Antibody Fv variants against the putative monooxygenase YcnE

The surface this antibody Fv covers on YcnE, a putative monooxygenase from Alphaproteobacteria, is mostly helical, with several strands and a few loops alongside. Every structure and every effect on binding described here is a computed prediction, not a measurement.

Target: MLIVTGTVEVSVEGVEKAAKAAQEMVAETVKEPGCLIYEFSQILGHANRFRVYEEWQDQAALEAHFSAPHMAAFQAVLGEVGVTSSDIYRVAGGEKQPLR

Starting design: VH: QVQLVQSGAEVKKPGSSVKVSCKASGYTFSDSAIHWVRQAPGQGLEWMGIIYVSVGVAYYNQRFKGRVTITADESTSTAYMELSSLRSEDTAVYYCARHLLGRYYIEYWGQGTLVTVSS VL: DIVMTQTPLSLSVTPGQPASISCRSSQSLNLPLIDGPLHWYLQKPGQSPQLLIYKVSNRASGVPDRFSGSGSGTDFTLKISRVEAEDVGVYYCMQNARSPHTFGQGTKLEIK

Here is the predicted structure of the unmutated complex.
Amino acid sequence: MLIVTGTVEVSVEGVEKAAKAAQEMVAETVKEPGCLIYEFSQILGHANRFRVYEEWQDQAALEAHFSAPHMAAFQAVLGEVGVTSSDIYRVAGGEKQPLR
Amino acid sequence: QVQLVQSGAEVKKPGSSVKVSCKASGYTFSDSAIHWVRQAPGQGLEWMGIIYVSVGVAYYNQRFKGRVTITADESTSTAYMELSSLRSEDTAVYYCARHLLGRYYIEYWGQGTLVTVSS
Amino acid sequence: DIVMTQTPLSLSVTPGQPASISCRSSQSLNLPLIDGPLHWYLQKPGQSPQLLIYKVSNRASGVPDRFSGSGSGTDFTLKISRVEAEDVGVYYCMQNARSPHTFGQGTKLEIK
């Protein structure tokens, strides 16, 4: 199981368009084989900053996701509105356990 | 030793279908994605699509408008590309090509399969 | 689709001289999370394509150091410092940043 998470900032002018594109991206991505969780959240106090949280079954599922048509569509919108910073990583290995 | 061995040349009539096979050996087939790329005589390379073997997910170049189907059979370590409703402009050499997961770029190519479409 | 444009389409070079091939993408290939989604392939006469350079600048195994790649954004270059007879063939750039993956038109290298 792979976790992909981090933050993306867009131009202030592009926030509404980016958020709409992210909703469409989520709607398609959750249908992909091996997608376990795929979510975008707006960071409180930072309207132009989004956190993505993803869980993928394995490397093959994650790589297939990068080739999806909806990924290309999403990247096009992000290119148009402008990404001002990005800090996203994968976490491999480990298991989710109850907090207590 | 990594090998991708494709099925032999085929001659087809317009309107028919062709299915080209690509047998992999020398590595764990499920750890890879298989691309299909064609080359018309005297022309450049055209990417047709990809399959991620272990999850069975395929993506296609929309230029083929649903005429292409890419599949993989893990039990025989073989990928297949089927092109339907053949036209004369589909005359080409069809290549399978592999990348290992995590690498993202094609590392090995099959020998190619000539498909000739003529009336 | 990202259109990849190569220049020149044909190159005739005296042995021992340098050669340079340009590849330009219709959109920037500088994308978050994607490292160097531009690769170069060589198709020698009568052969399948073979990997030459991956991720912009890394030589594939067995590729001589007279081959080098560079570039970013929309502009990428393959250089051969000293062309040899075995270098004849068609050179293709290829992007895998976005689906569909696309190749340049090819650059045919010949010996003069």

HC and LC mark the binder's heavy and light chains, each numbered sequentially; residues without a chain label belong to the target. At the start, the heavy chain's CDR-H2 and CDR-H3 loops cover the stretch from Q59 to P69, while the light chain's CDR-L1 reaches I88.

The first candidate is HC L101R, and its predicted affinity goes down. The CDR-H3 leucine rests against A60 and E63, whereas the arginine variant cannot be placed reliably. Even with a glutamate nearby, a long charged side chain seems a poor substitute for that nonpolar contact.

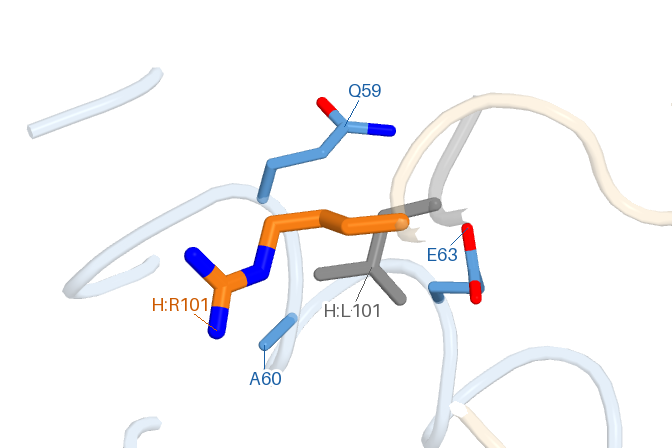
HC L101R near Q59, A60 and E63, with the old side chain gray, the new one orange and target residues blue. The close-ups each come from a single predicted structure, whose polar contacts are dashed; only those that persist from model to model count as bonds in the text.

Introducing HC S54G leaves predicted affinity about the same. This CDR-H2 serine only grazes D58 and A60, and glycine still grazes A60, so there is apparently little to lose. The serine stays.

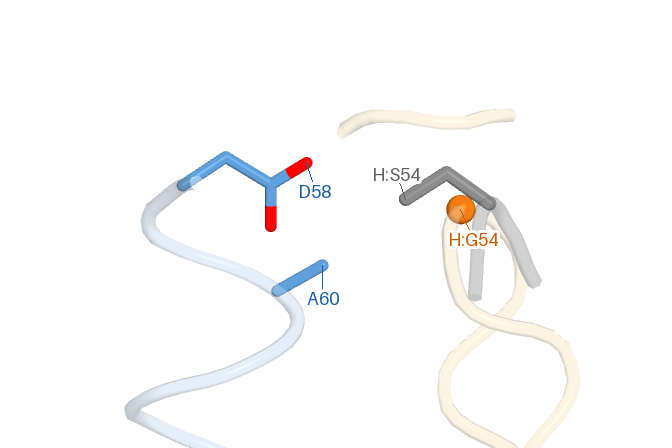
HC S54G beside D58 and A60.

With LC L31N, the candidate is predicted to outperform the starting design and becomes the best design so far. Both side chains merely brush Q75. Nearby in CDR-L1, however, LC L33 gains contact with F66 and M71, and LC I34 with F66, although HC Y59 loses a hydrogen bond to the A64 backbone. The benefit may come from how the loop settles.

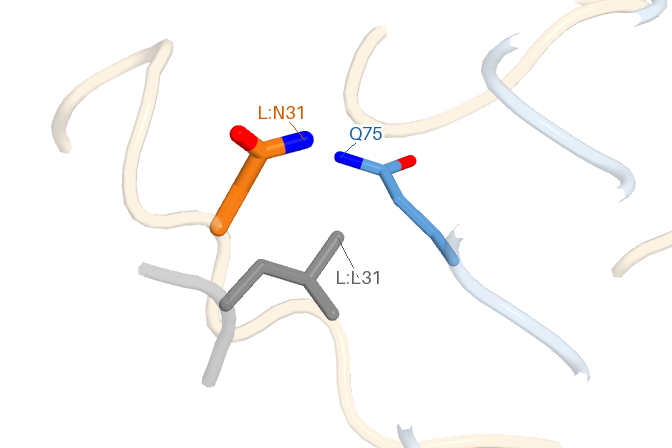
LC L31N beside Q75.

The combination of HC Y52M, LC L33F and LC R98W is computed to be unfavorable for binding. Methionine keeps the tyrosine's packing against E63 and A64 but loses S67 and the hydrogen bond to the E63 backbone. Phenylalanine adds I88 to the leucine's contacts, while tryptophan keeps Q75 and gives up A72. No single mutation can be blamed, and none is kept.

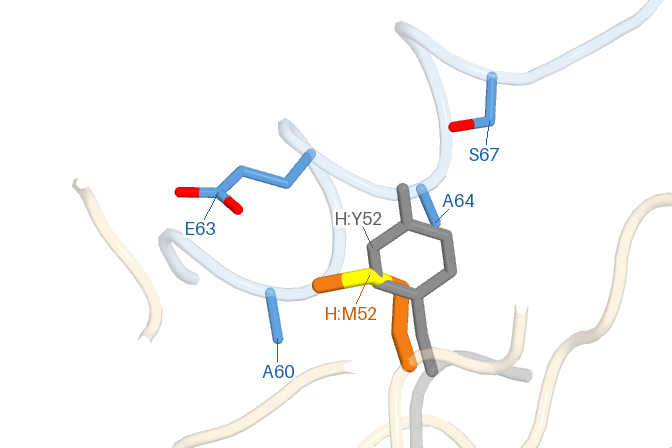
HC Y52M among A60, E63, A64 and S67.

After LC R98G, the binder is expected to hold the target about as tightly as the best design so far. The CDR-L3 arginine's contacts with A72 and Q75 vanish, while others shift across the interface. Its side chain looks dispensable, though it stays.

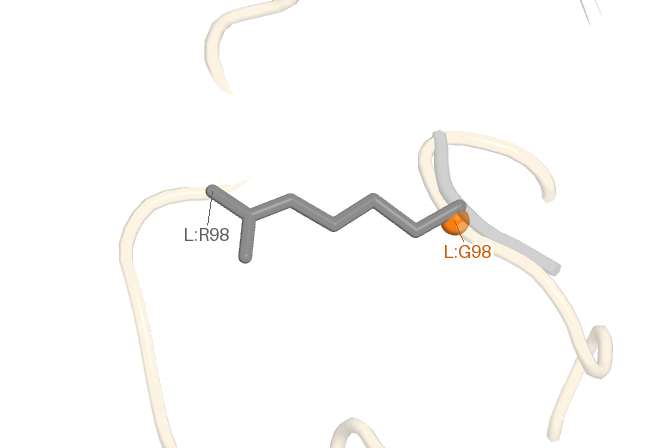
LC R98G, with the old binder laid onto the new pose.

Predicted affinity for LC S99T also stays about the same. Serine hydrogen-bonds to the S67 backbone and threonine only skims that residue, suggesting that the bond is worth little. The mutation is not kept.

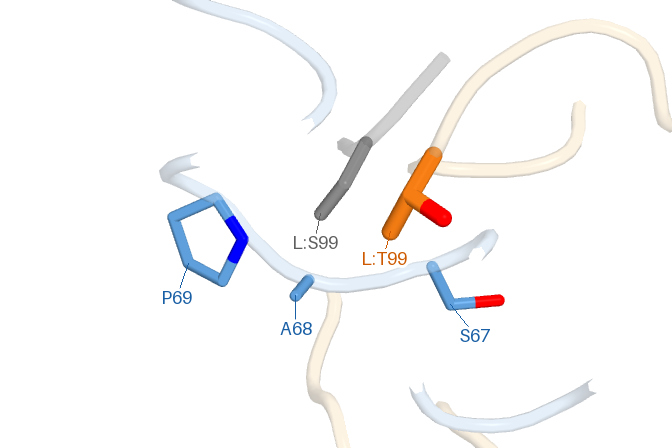
LC S99T near S67, A68 and P69.

Introducing LC L33W raises predicted affinity greatly, and it is carried forward. Leucine lies against F66 and M71. Tryptophan leaves M71, keeps F66, and reaches F74 and the strand residues V8, F40, V52 and I88, with a hydrogen bond to E54. An indole appears well suited here: its broad rings can fill a hydrophobic pocket while its NH meets an acidic partner.

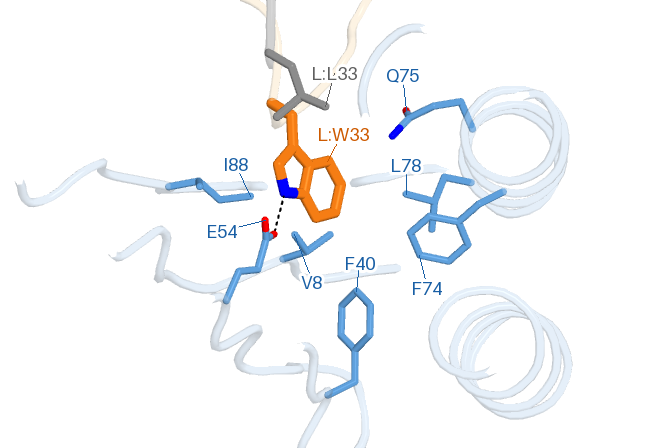
LC L33W among V8, F40, E54, F74 and I88.

With HC G102K, the best design so far remains much the better predicted binder. Glycine hydrogen-bonds to E63 through its backbone, and the lysine variant has no dependable binding geometry. Such a close backbone approach probably leaves no room for a long side chain.

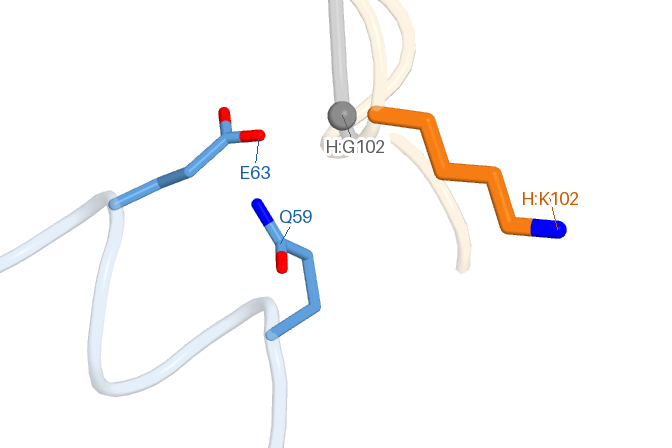
HC G102K laid onto the earlier pose, near Q59 and E63.

HC Y59L is computed to be strongly unfavorable. The CDR-H2 tyrosine spreads across A64, S67, A68 and P69, and with leucine the pose becomes uncertain. Hydrophobicity alone may not replace a flat ring over these small residues.

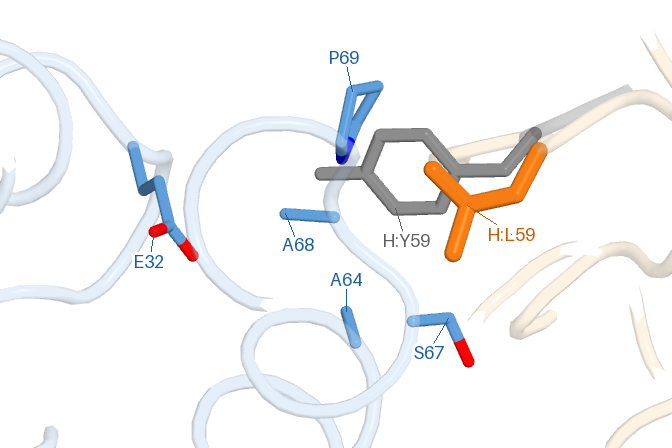
HC Y59L laid onto the earlier pose, near A64, S67, A68 and P69.

After HC Y52F, HC V55L and LC N30L, the binder is expected to hold on more tightly, and all three join the best design so far. HC F52 retains the packing against E63, A64 and S67 without the tyrosine's hydrogen bonds. HC L55 keeps A60 and trades P33 for A61, while LC L30, like the asparagine, hardly meets Q75. LC W33 also exchanges F66 for L78. The gain belongs to the set as a whole.

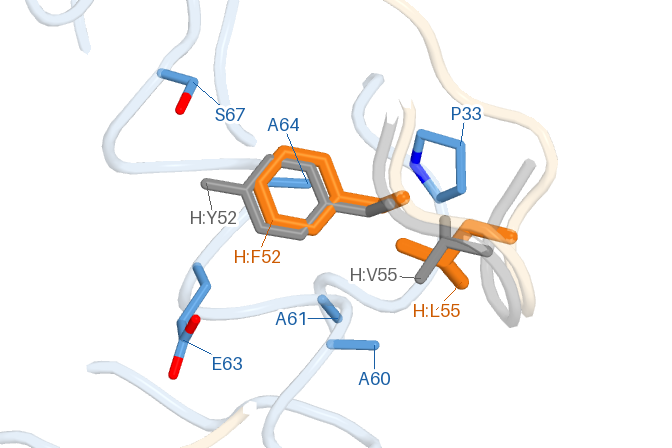
HC Y52F and HC V55L near P33, A60, A61, E63, A64 and S67.

Predicted affinity for HC Y59V falls sharply. The tyrosine's contacts from A64 to P69 give way to an unreliable pose. Valine is probably too short to span that surface.

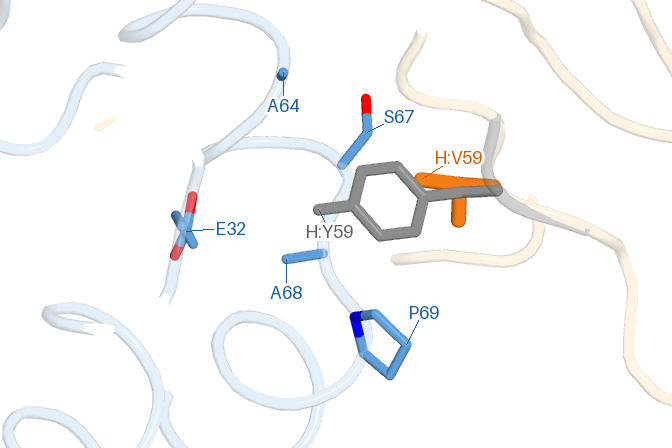
HC Y59V laid onto the earlier pose, near A64, S67, A68 and P69.

Introducing LC R98T roughly preserves predicted affinity. Arginine now leans on A72 and A76, whereas threonine makes only glancing contact with A72 and Q75, and LC N31 gains a hydrogen bond to Q75. As with glycine, shortening this side chain seems to matter little, and arginine stays.

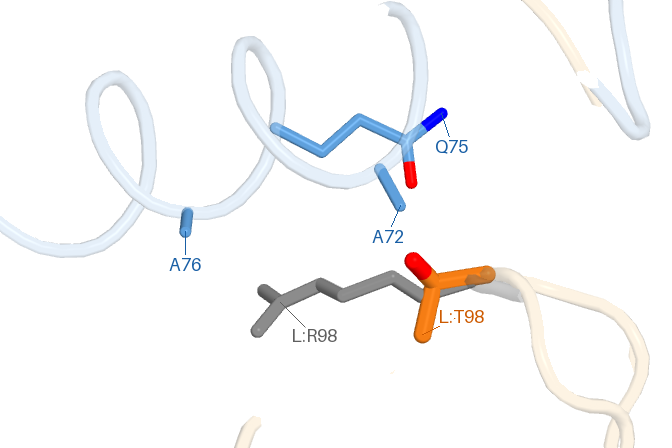
LC R98T near A72, Q75 and A76.

With HC L55I, the candidate about matches the best design so far in predicted binding and is not kept. Isoleucine holds A60 but loses A61, perhaps offset by new contacts from HC V57 to A64 and LC R98 to Q75.

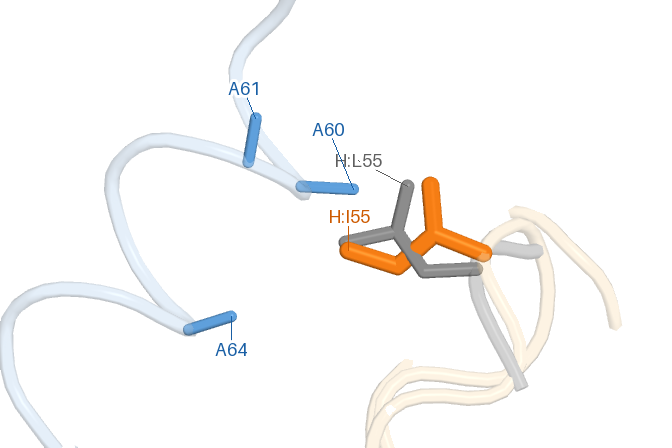
HC L55I near A60, A61 and A64.

HC Y59I is computed to be very unfavorable. Without the tyrosine over A64, S67, A68 and P69, the binder again cannot be placed with confidence. Leucine, valine and isoleucine all fare alike, which points to a need for the aromatic ring.

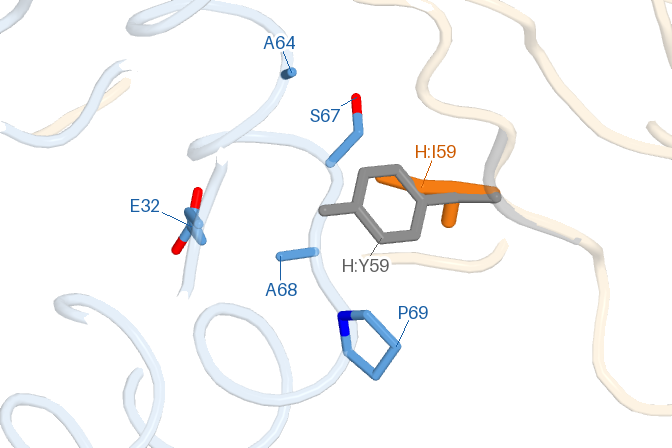
HC Y59I laid onto the earlier pose, near A64, S67, A68 and P69.

After HC Y59W, HC L101V and LC S99P, the binder is expected to hold on far more loosely. Tryptophan still covers S67, A68 and P69 and hydrogen-bonds to the A64 backbone. Valine adds Q59 to the leucine's A60 contact, and proline sits more closely on S67 and A72 than serine does. HC F52 loses S67 and LC N31 loses Q75, but the contacts do not readily explain so large a drop.

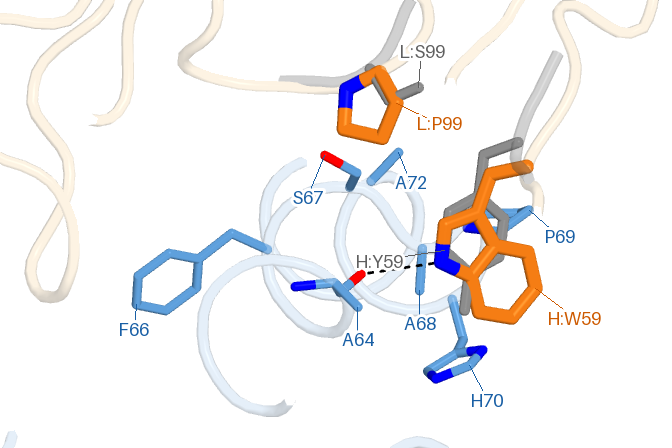
HC Y59W and LC S99P near A64, S67, A68, P69 and A72.

Predicted affinity for HC Y104A goes down. This CDR-H3 tyrosine lies against E63 and F66 and hydrogen-bonds to S67, while alanine scarcely reaches E63. The cost probably reflects the lost packing, the lost bond or both.

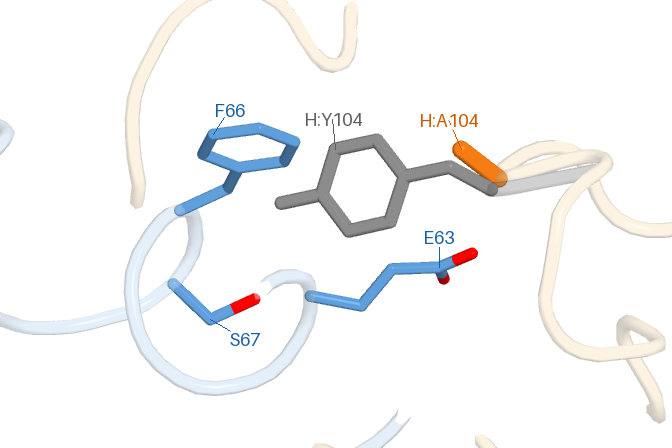
HC Y104A near E63, F66 and S67.

Introducing HC H99W, HC Y104I and LC L30K lowers predicted affinity. Tryptophan preserves the histidine's hydrogen bond to E63, and lysine, like leucine, stays at the fringe near Q75. Isoleucine keeps E63 and F66 but cannot bond to S67, and LC N31 loses its Q75 contact. This fits a role for the tyrosine hydroxyl, without isolating it.

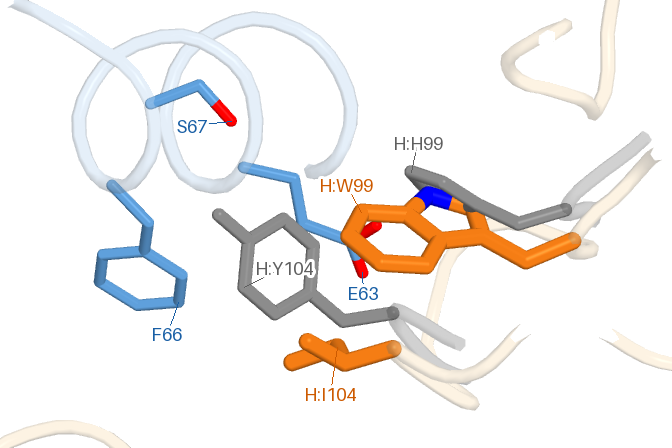
HC Y104I and HC H99W near E63, F66 and S67.

With HC Y59W alone, the candidate is predicted to bind about as well as the best design so far, so tyrosine stays. The indole covers S67, A68 and P69 as tyrosine does and hydrogen-bonds to the A64 backbone, supporting an aromatic preference. The earlier drop with this tryptophan therefore likely involves HC L101V, LC S99P or an interplay among the three.

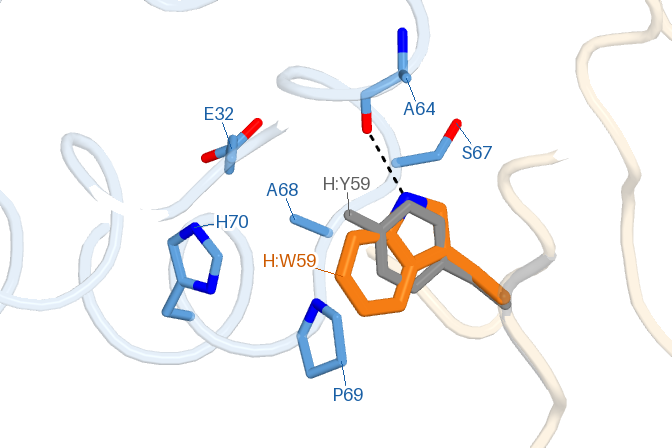
HC Y59W near A64, S67, A68 and P69.

The best design overall carries HC Y52F, HC V55L, LC N30L, LC L31N and LC L33W. It has a confidently modelled interface and is predicted to bind far better than the start.

Final design: VH: QVQLVQSGAEVKKPGSSVKVSCKASGYTFSDSAIHWVRQAPGQGLEWMGIIFVSLGVAYYNQRFKGRVTITADESTSTAYMELSSLRSEDTAVYYCARHLLGRYYIEYWGQGTLVTVSS VL: DIVMTQTPLSLSVTPGQPASISCRSSQSLLNPWIDGPLHWYLQKPGQSPQLLIYKVSNRASGVPDRFSGSGSGTDFTLKISRVEAEDVGVYYCMQNARSPHTFGQGTKLEIK

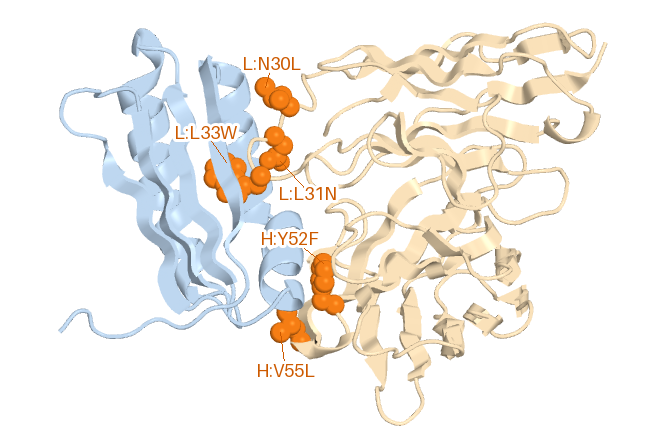
The final complex, with the target pale blue, the binder pale orange and side chains that differ from the start as orange spheres.

Against this target, the predictions favor two aromatic anchors: tryptophan at LC 33, in the pocket lined by F40, V52, F74, L78 and I88 and bonded to E54, and tyrosine or tryptophan at HC 59, across S67 to P69. Around E63, they favor keeping glycine at HC 102, tyrosine at HC 104 and leucine at HC 101, with HC H99 supplying a further hydrogen bond. Asparagine is preferred to leucine at LC 31, apparently through its effect on the loop. Phenylalanine at HC 52 and leucine or isoleucine at HC 55 fit the alanine-rich helix, though their individual benefit is unproven.

HC 54 and LC 98 tolerate smaller residues, and LC 99 accepts threonine. The predictions argue against aliphatic side chains at HC 59, long positive ones at HC 101 or HC 102, and stripping the ring from HC 104.